# An antibody Fv against the FAD-binding domain of cytochrome b5 reductase 1

A serine near the start of a target helix marked this site, offering both its backbone and its hydroxyl to an aspartate of the antibody. The target was the FAD-binding FR-type domain of human NADH-cytochrome b5 reductase 1.

Target sequence: NEKYLLRLLDKTTVSHNTKRFRFALPTAHHTLGLPVGKHIYLSTRIDGSLVIRPYTPVTSDEDQGYVDLVIKVYLKGVHPKFPEGGKMSQYLDSLKVGDVVEFRGPSGLLTYT

Starting Fv: VH: EVQLVESGGGLVQPGGSLRLSCAASGFTFSSYFMNWVRQAPGKGLEWVGQILSKTISYTTHYAESVKGRFTISRDDSKNSLYLQMNSLKTEDTAVYYCARPLDDELDGLAYWGQGTTVTVSS VL: DIVMTQTPLSLSVTPGQPASISCKSSQSLEDLDGIDELNWVLQKPGQSPQRLIYEADFRDSGVPDRFSGSGSGTDFTLKISRVEAEDVGVYYCMQNLLLVTFGQGTKLEIK

Here is the predicted structure of the unmutated complex.
Amino acid sequence: NEKYLLRLLDKTTVSHNTKRFRFALPTAHHTLGLPVGKHIYLSTRIDGSLVIRPYTPVTSDEDQGYVDLVIKVYLKGVHPKFPEGGKMSQYLDSLKVGDVVEFRGPSGLLTYT
Amino acid sequence: EVQLVESGGGLVQPGGSLRLSCAASGFTFSSYFMNWVRQAPGKGLEWVGQILSKTISYTTHYAESVKGRFTISRDDSKNSLYLQMNSLKTEDTAVYYCARPLDDELDGLAYWGQGTTVTVSS
Amino acid sequence: DIVMTQTPLSLSVTPGQPASISCKSSQSLEDLDGIDELNWVLQKPGQSPQRLIYEADFRDSGVPDRFSGSGSGTDFTLKISRVEAEDVGVYYCMQNLLLVTFGQGTKLEIK
Repeated sequence: NEKYLLRLLDKTTVSHNTKRFRFALPTAHHTLGLPVGKHIYLSTRIDGSLVIRPYTPVTSDEDQGYVDLVIKVYLKGVHPKFPEGGKMSQYLDSLKVGDVVEFRGPSGLLTYT
Repeated sequence: EVQLVESGGGLVQPGGSLRLSCAASGFTFSSYFMNWVRQAPGKGLEWVGQILSKTISYTTHYAESVKGRFTISRDDSKNSLYLQMNSLKTEDTAVYYCARPLDDELDGLAYWGQGTTVTVSS
Repeated sequence: DIVMTQTPLSLSVTPGQPASISCKSSQSLEDLDGIDELNWVLQKPGQSPQRLIYEADFRDSGVPDRFSGSGSGTDFTLKISRVEAEDVGVYYCMQNLLLVTFGQGTKLEIK
């Protein structure tokens, strides 16, 4: 169970409410070695509280140097169960290129090639 | 009106190949992630795979049962989704459906086609 | 893979009476914002599947309000407040948090 600090490289609009977030792995030669059926966790503090949430990336072991997240952003007032919107998705939407996000995964998740 | 129409089903021998098509109309096809789902005779629904949009490099994902044998592709200029099936086995016998999400949904299976039947038999 | 387990697998209901179908997942279906990625799909005899419920309790357009979904995490329920003849078919729960998997199906019949 390891922590990885990954830098946002790019934020691309996929649809009116969905974005692709591309994060740099530590080097261009690293790949994400996530077993099929597993996910990683994103970790951050929102309003002083630790928020940890699962996510399954869209990129595979064959994508070198980066990992992509495709995420629907739940804005305030859109989902009746979450009137303040989605905490993690809005946090991600607020990021600027170069910002660092903490990821968590099993030991040896990143593979150097 | 959203429409999805599958075609290309038929009878094929084990080890053979077949290509299915799903013709889409009534929406901006290129904006949507698309899915294939199948149903063997008398059995439940089984997800086959998906293909994402151009912005995400048309990334594909597959059920383990078809990985390496089936290939999903799309041609956005023709509003068409495809399923290339190689090395077919008798257990691939099924009705094959394409499905797409709602407008504000990422990857749900809200709209379904009528299905096309594939029979793999000697 | 996330395994989806439905109970019962078969259900016989007198018209006008309620019906309830349970779905359990092998792991939490909450996404990164806590939203449950759980769906209910109906396949009527001789027809293509049609989705009824998404995000655990949202009805798709045109679905009668006698259908309701509830639950969170790993335990979910579909309820039909008063079963009608047109409700006959097989009901599947389906998760789309980690790829897509379906439950085994619950066959609903009128007695």

All structures and effects described here are a model's predictions, plausible but untested by experiment. Numbering is sequential along each chain. Binder residues carry VH or VL, and unprefixed residues belong to the target. Each design was made from and compared with the best so far, called the parent.

## The light chain and the Y74–S89 stretch

The first design combined VL L32P and VL D57S. The leucine had lain against Y55, I71, M88 and S89, with a backbone hydrogen bond to R53, while the aspartate had formed a salt bridge with K81. The pair was predicted to destabilize the complex severely, and no reliable pose emerged. Proline may have distorted CDR-L1, or the lost charge may have mattered, but the effects could not be separated.

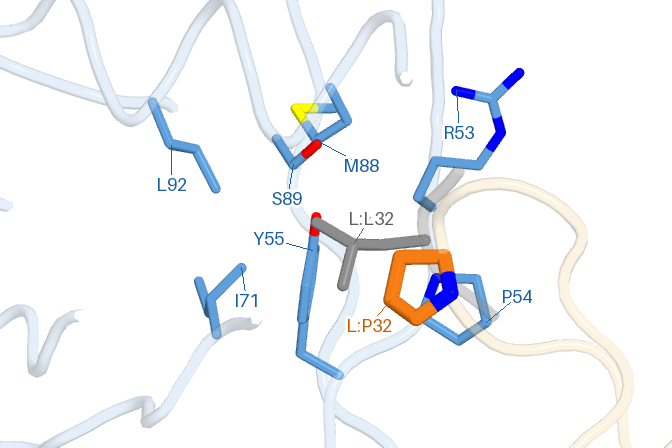
VL L32P, with the old side chain gray, the new one orange, and target residues including R53, Y55, I71 and M88 blue. Only one of the repeated predictions is pictured each time, with dashes for its possible hydrogen bonds; some don't hold up in repeat predictions, and the text doesn't count them.

VL I35L altered a CDR-L1 residue resting on Y74 and F82. This was a better predicted binder and became the parent. Leucine kept both aromatic neighbours and reached H79 and K81, while VL D31 replaced VL E55 in hydrogen bonding to Y74. Moving the side-chain branch outward probably improved the fit against this target loop.

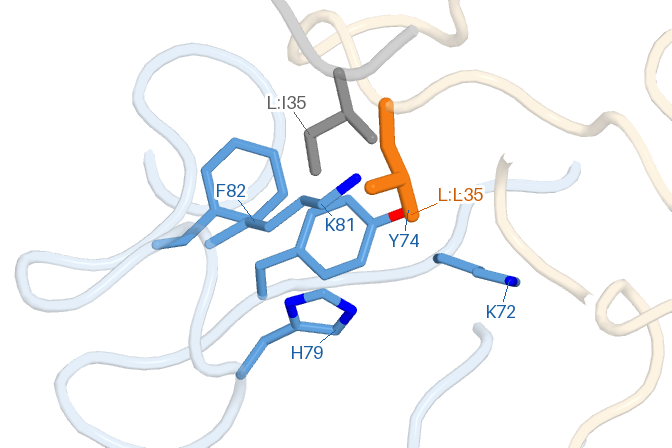
VL I35L beside target Y74, H79, K81 and F82.

VH E105Q, at a CDR-H3 glutamate that grazed S15 and T18, came together with VL L35M, at the leucine touching Y74, H79, K81 and F82. Predicted stability hardly moved, and the parent stayed. Methionine kept the same partners, glutamine brushed N17, and VH D104 gained hydrogen bonds to H16. Both mutations seemed tolerated, although small opposing effects could have cancelled.

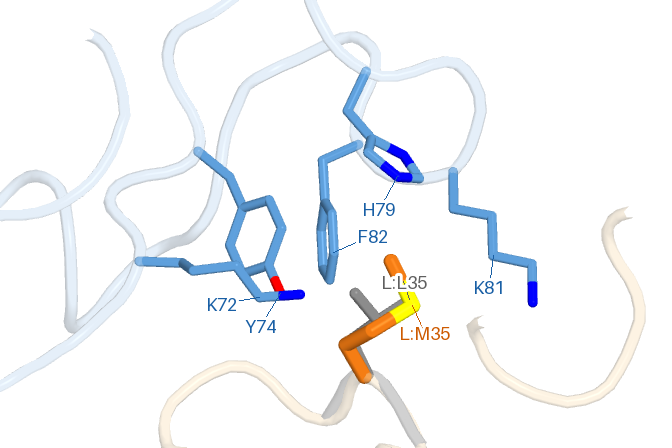
VL L35M with target Y74, H79, K81 and F82.

VL D33Q replaced the aspartate that hydrogen bonded to the backbone of K87, M88 and S89 and to the S89 hydroxyl, while nestling against Y74, F82 and G86. The result was a far poorer predicted binder. Glutamine retained Y74, F82 and the bonds to S89, but lost G86, K87 and M88. A short carboxylate suits the exposed amides at a helix's amino terminus, and a longer, neutral side chain probably capped them less well.

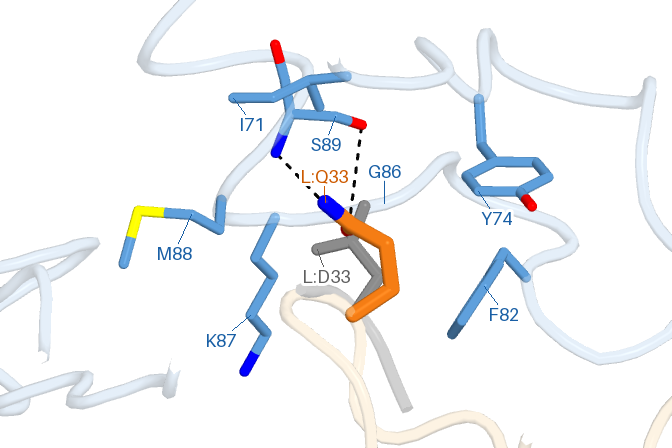
VL D33Q at target G86, K87, M88 and S89.

## The heavy chain on T12–R20, and the region around K72

In CDR-H2, VH I56D changed an isoleucine that sat on the strand residues V14 and R20. A large destabilization was predicted, and the Fv could not be placed with confidence. Despite the nearby arginine, this spot apparently needed nonpolar surface, perhaps because a carboxylate is costly to desolvate against valine.

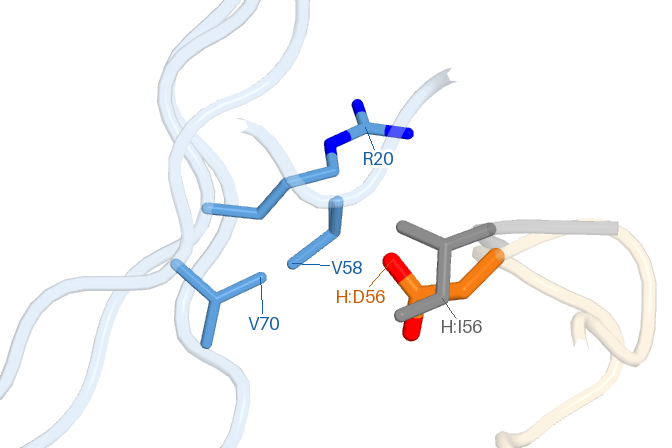
VH I56D, with the old binder superimposed on the new pose, near target R20, V58 and V70.

VH E105Q was then made alone, neutralizing the glutamate that skimmed S15 and T18. It was predicted to stabilize the complex slightly and was carried forward. Glutamine settled against N17, suggesting that an amide sat more comfortably than a charge beside this polar turn.

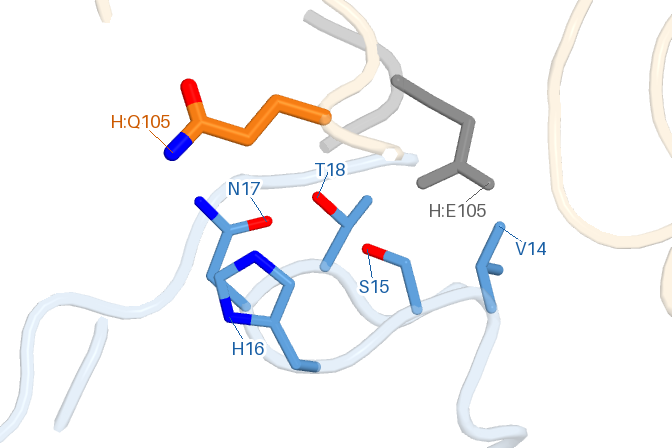
VH E105Q next to target S15, H16, N17 and T18.

The next design paired VH T55F with VL E55Q. The threonine had only skirted T12, T13 and V14, whereas the CDR-L2 glutamate had made a salt bridge with K72, a hydrogen bond to H79 and a backbone hydrogen bond to K81. Together they gave a poorer predicted binder. Phenylalanine remained peripheral, and glutamine kept only the H79 bond. The missing salt bridge was a plausible cause, but neither mutation was tested alone.

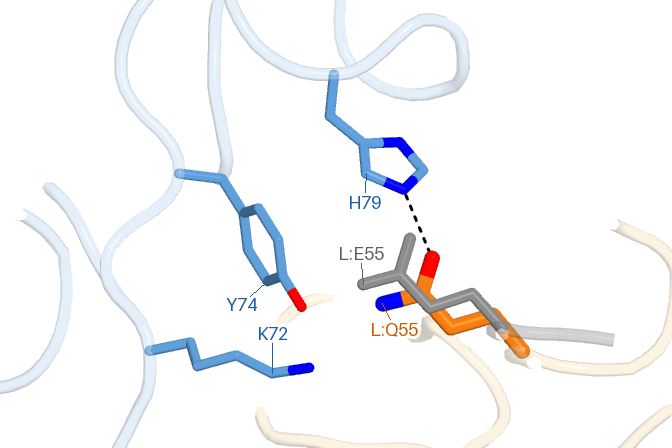
VL E55Q facing target K72, Y74 and H79.

VH D107Q removed another charge paired with K72, this time in CDR-H3. Predicted binding was essentially unchanged, so the aspartate stayed. Glutamine found no lasting partner, but VH L106 gained contact with V14 and S15, and VH D104 made a backbone hydrogen bond to N17. These adjustments may have offset the lost salt bridge.

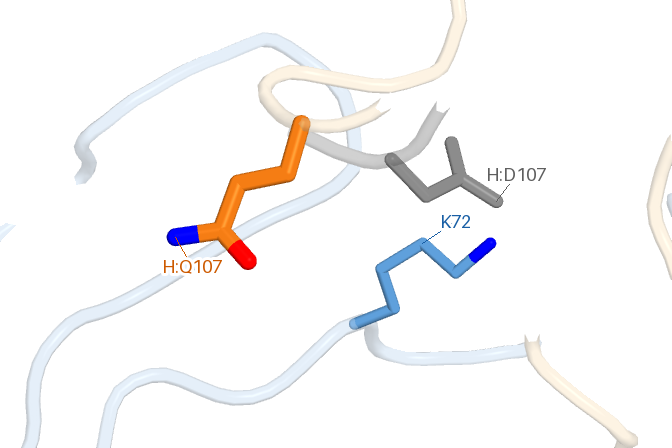
VH D107Q and target K72.

## Side chains facing F82, V14 and N17

VL L35I restored the starting residue where leucine now touched Y74, H79 and F82. The reversal was predicted to destabilize the complex. Isoleucine held Y74 and F82 but not H79, and among other shifts VL E30 lost a salt bridge with R53. This agreed with the earlier swap in suggesting that branch position mattered here.

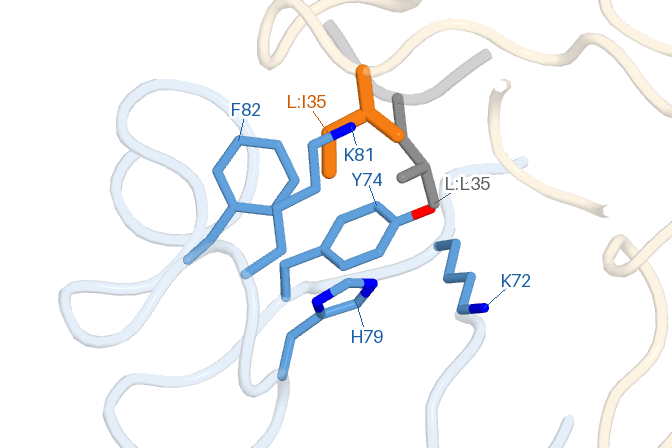
VL L35I against target Y74, H79 and F82.

VH I56L exchanged the same isomers at the residue covering V14 and R20. It was neither a better nor a poorer predicted binder, and isoleucine was retained. Leucine covered the same pair. Taken with the aspartate result, this implied that hydrophobicity counted for more here than exact shape.

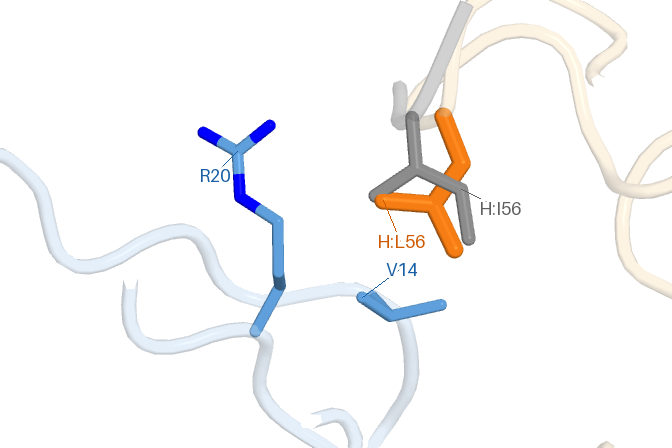
VH I56L over target V14 and R20.

With VH Q105H, an imidazole replaced the amide lying against N17. The complex was predicted to be about as stable as before, and the parent stood. Histidine kept that contact and hydrogen bonded to H16 and N17, while VH L106 lost touch with T18. The new bonds may have done little more than replace bonds to water.

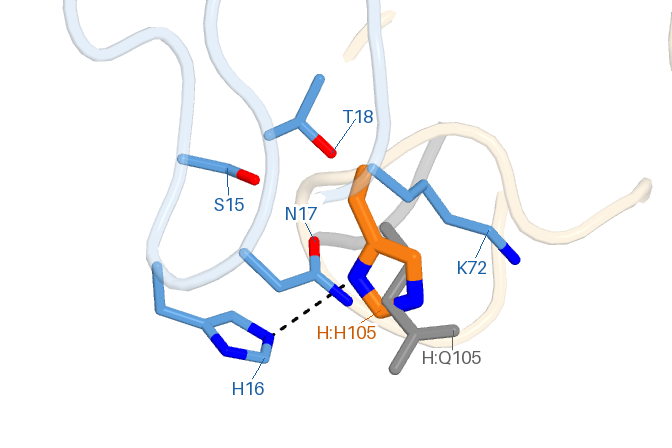
VH Q105H alongside target S15, H16 and N17.

## The light chain along R53–V58

VL D31Y and VL L99F were introduced together. The aspartate had touched and hydrogen bonded to Y74, with a backbone bond to R53, and the CDR-L3 leucine had leaned on V58. This design was a much poorer predicted binder, with no trustworthy pose from which to read contacts. Either aromatic ring might have crowded the interface.

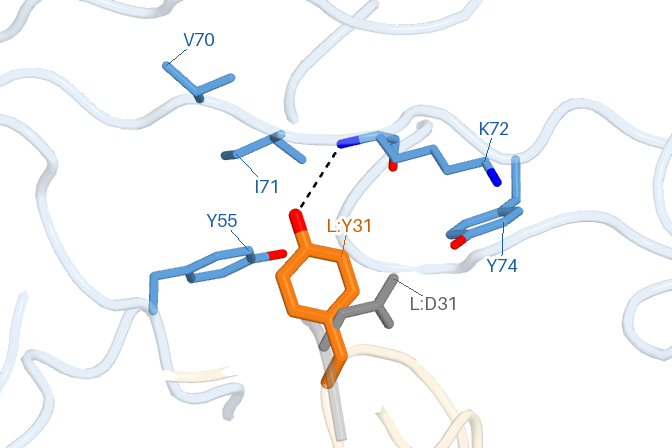
VL D31Y near target Y55, I71, K72 and Y74.

VL Q27V changed a glutamine in glancing contact with G37, H39 and T56. It made no appreciable difference to predicted stability and was not kept. Valine had no persistent target contact, as might be expected at a rim position that contributed little.

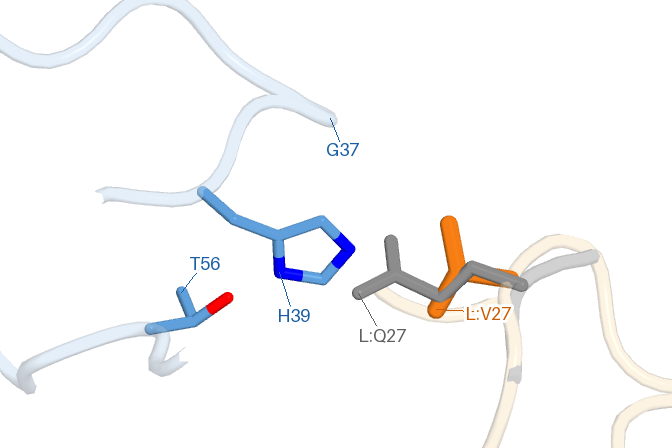
VL Q27V with target G37, H39 and T56.

VL L32Y enlarged the leucine seated among L42, R53, I71 and M88. The mutation was predicted to destabilize the complex greatly. Tyrosine kept I71 and the backbone bond to R53, but traded L42 and M88 for Y55, Y74, S89 and a hydrogen bond to the K72 backbone. VL E30 and VL D31 both lost their bonds to R53. The ring was probably too large for the leucine's pocket and disturbed the surrounding loop.

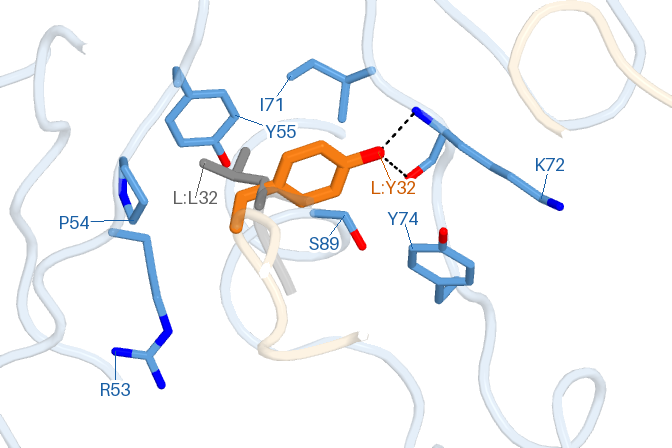
VL L32Y among target R53, Y55, I71, K72 and Y74.

## The heavy chain around V14 and H16

VH F33W, at a CDR-H1 phenylalanine resting on V14, was combined with VH D104G, at an aspartate that lightly touched S15 and H16. The pair was predicted to stabilize the complex and was kept. Tryptophan spanned V14 and V70, while glycine stayed at the margin. Nearby, VH Q105 and VH L106 gained backbone hydrogen bonds to S15 and K72, respectively. The larger ring may have filled space, and glycine may have let CDR-H3 settle closer, but neither could be credited alone.

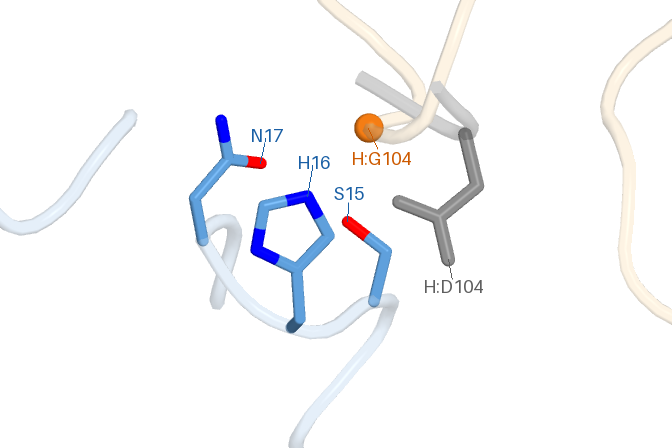
VH D104G beside target S15, H16 and N17.

## The whole interface

That design was the best overall and a far better predicted binder than the start. It carried VH F33W, VH D104G, VH E105Q and VL I35L.

Final Fv: VH: EVQLVESGGGLVQPGGSLRLSCAASGFTFSSYWMNWVRQAPGKGLEWVGQILSKTISYTTHYAESVKGRFTISRDDSKNSLYLQMNSLKTEDTAVYYCARPLDGQLDGLAYWGQGTTVTVSS VL: DIVMTQTPLSLSVTPGQPASISCKSSQSLEDLDGLDELNWVLQKPGQSPQRLIYEADFRDSGVPDRFSGSGSGTDFTLKISRVEAEDVGVYYCMQNLLLVTFGQGTKLEIK

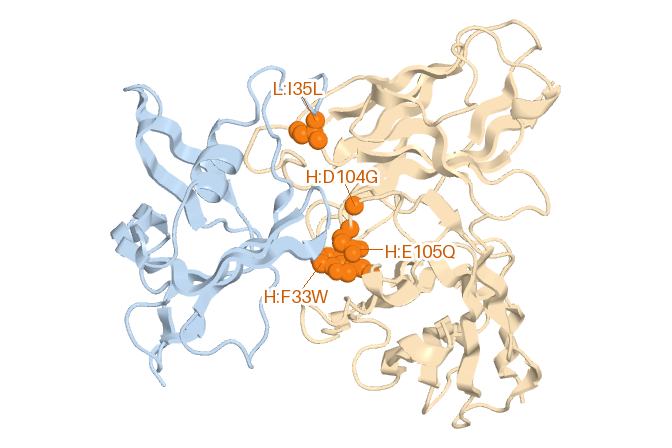
The final complex, with the target pale blue, the binder pale orange and side chains that differ from the start as orange spheres.

The predictions favored a closely fitted CDR-L1: leucine at VL 32 in the pocket by I71 and M88, aspartate at VL 33 capping the K87–S89 helix end, and leucine, or possibly methionine, at VL 35 against Y74 and F82. Acids at VL 55 and VL 57 met K72 and K81, although each was only mutated alongside another residue.

On the heavy chain, they favored isoleucine or leucine at VH 56 over V14 and R20, tryptophan at VH 33 together with glycine at VH 104, and, slightly, glutamine or histidine at VH 105. The substitutions tried at VH 107 and VL 27 mattered little. The changes to avoid, by these predictions, were aspartate at VH 56, tyrosine at VL 32, glutamine at VL 33 and isoleucine at VL 35, with proline at VL 32 and aromatic rings at VL 31 and VL 99 suspect from paired mutations.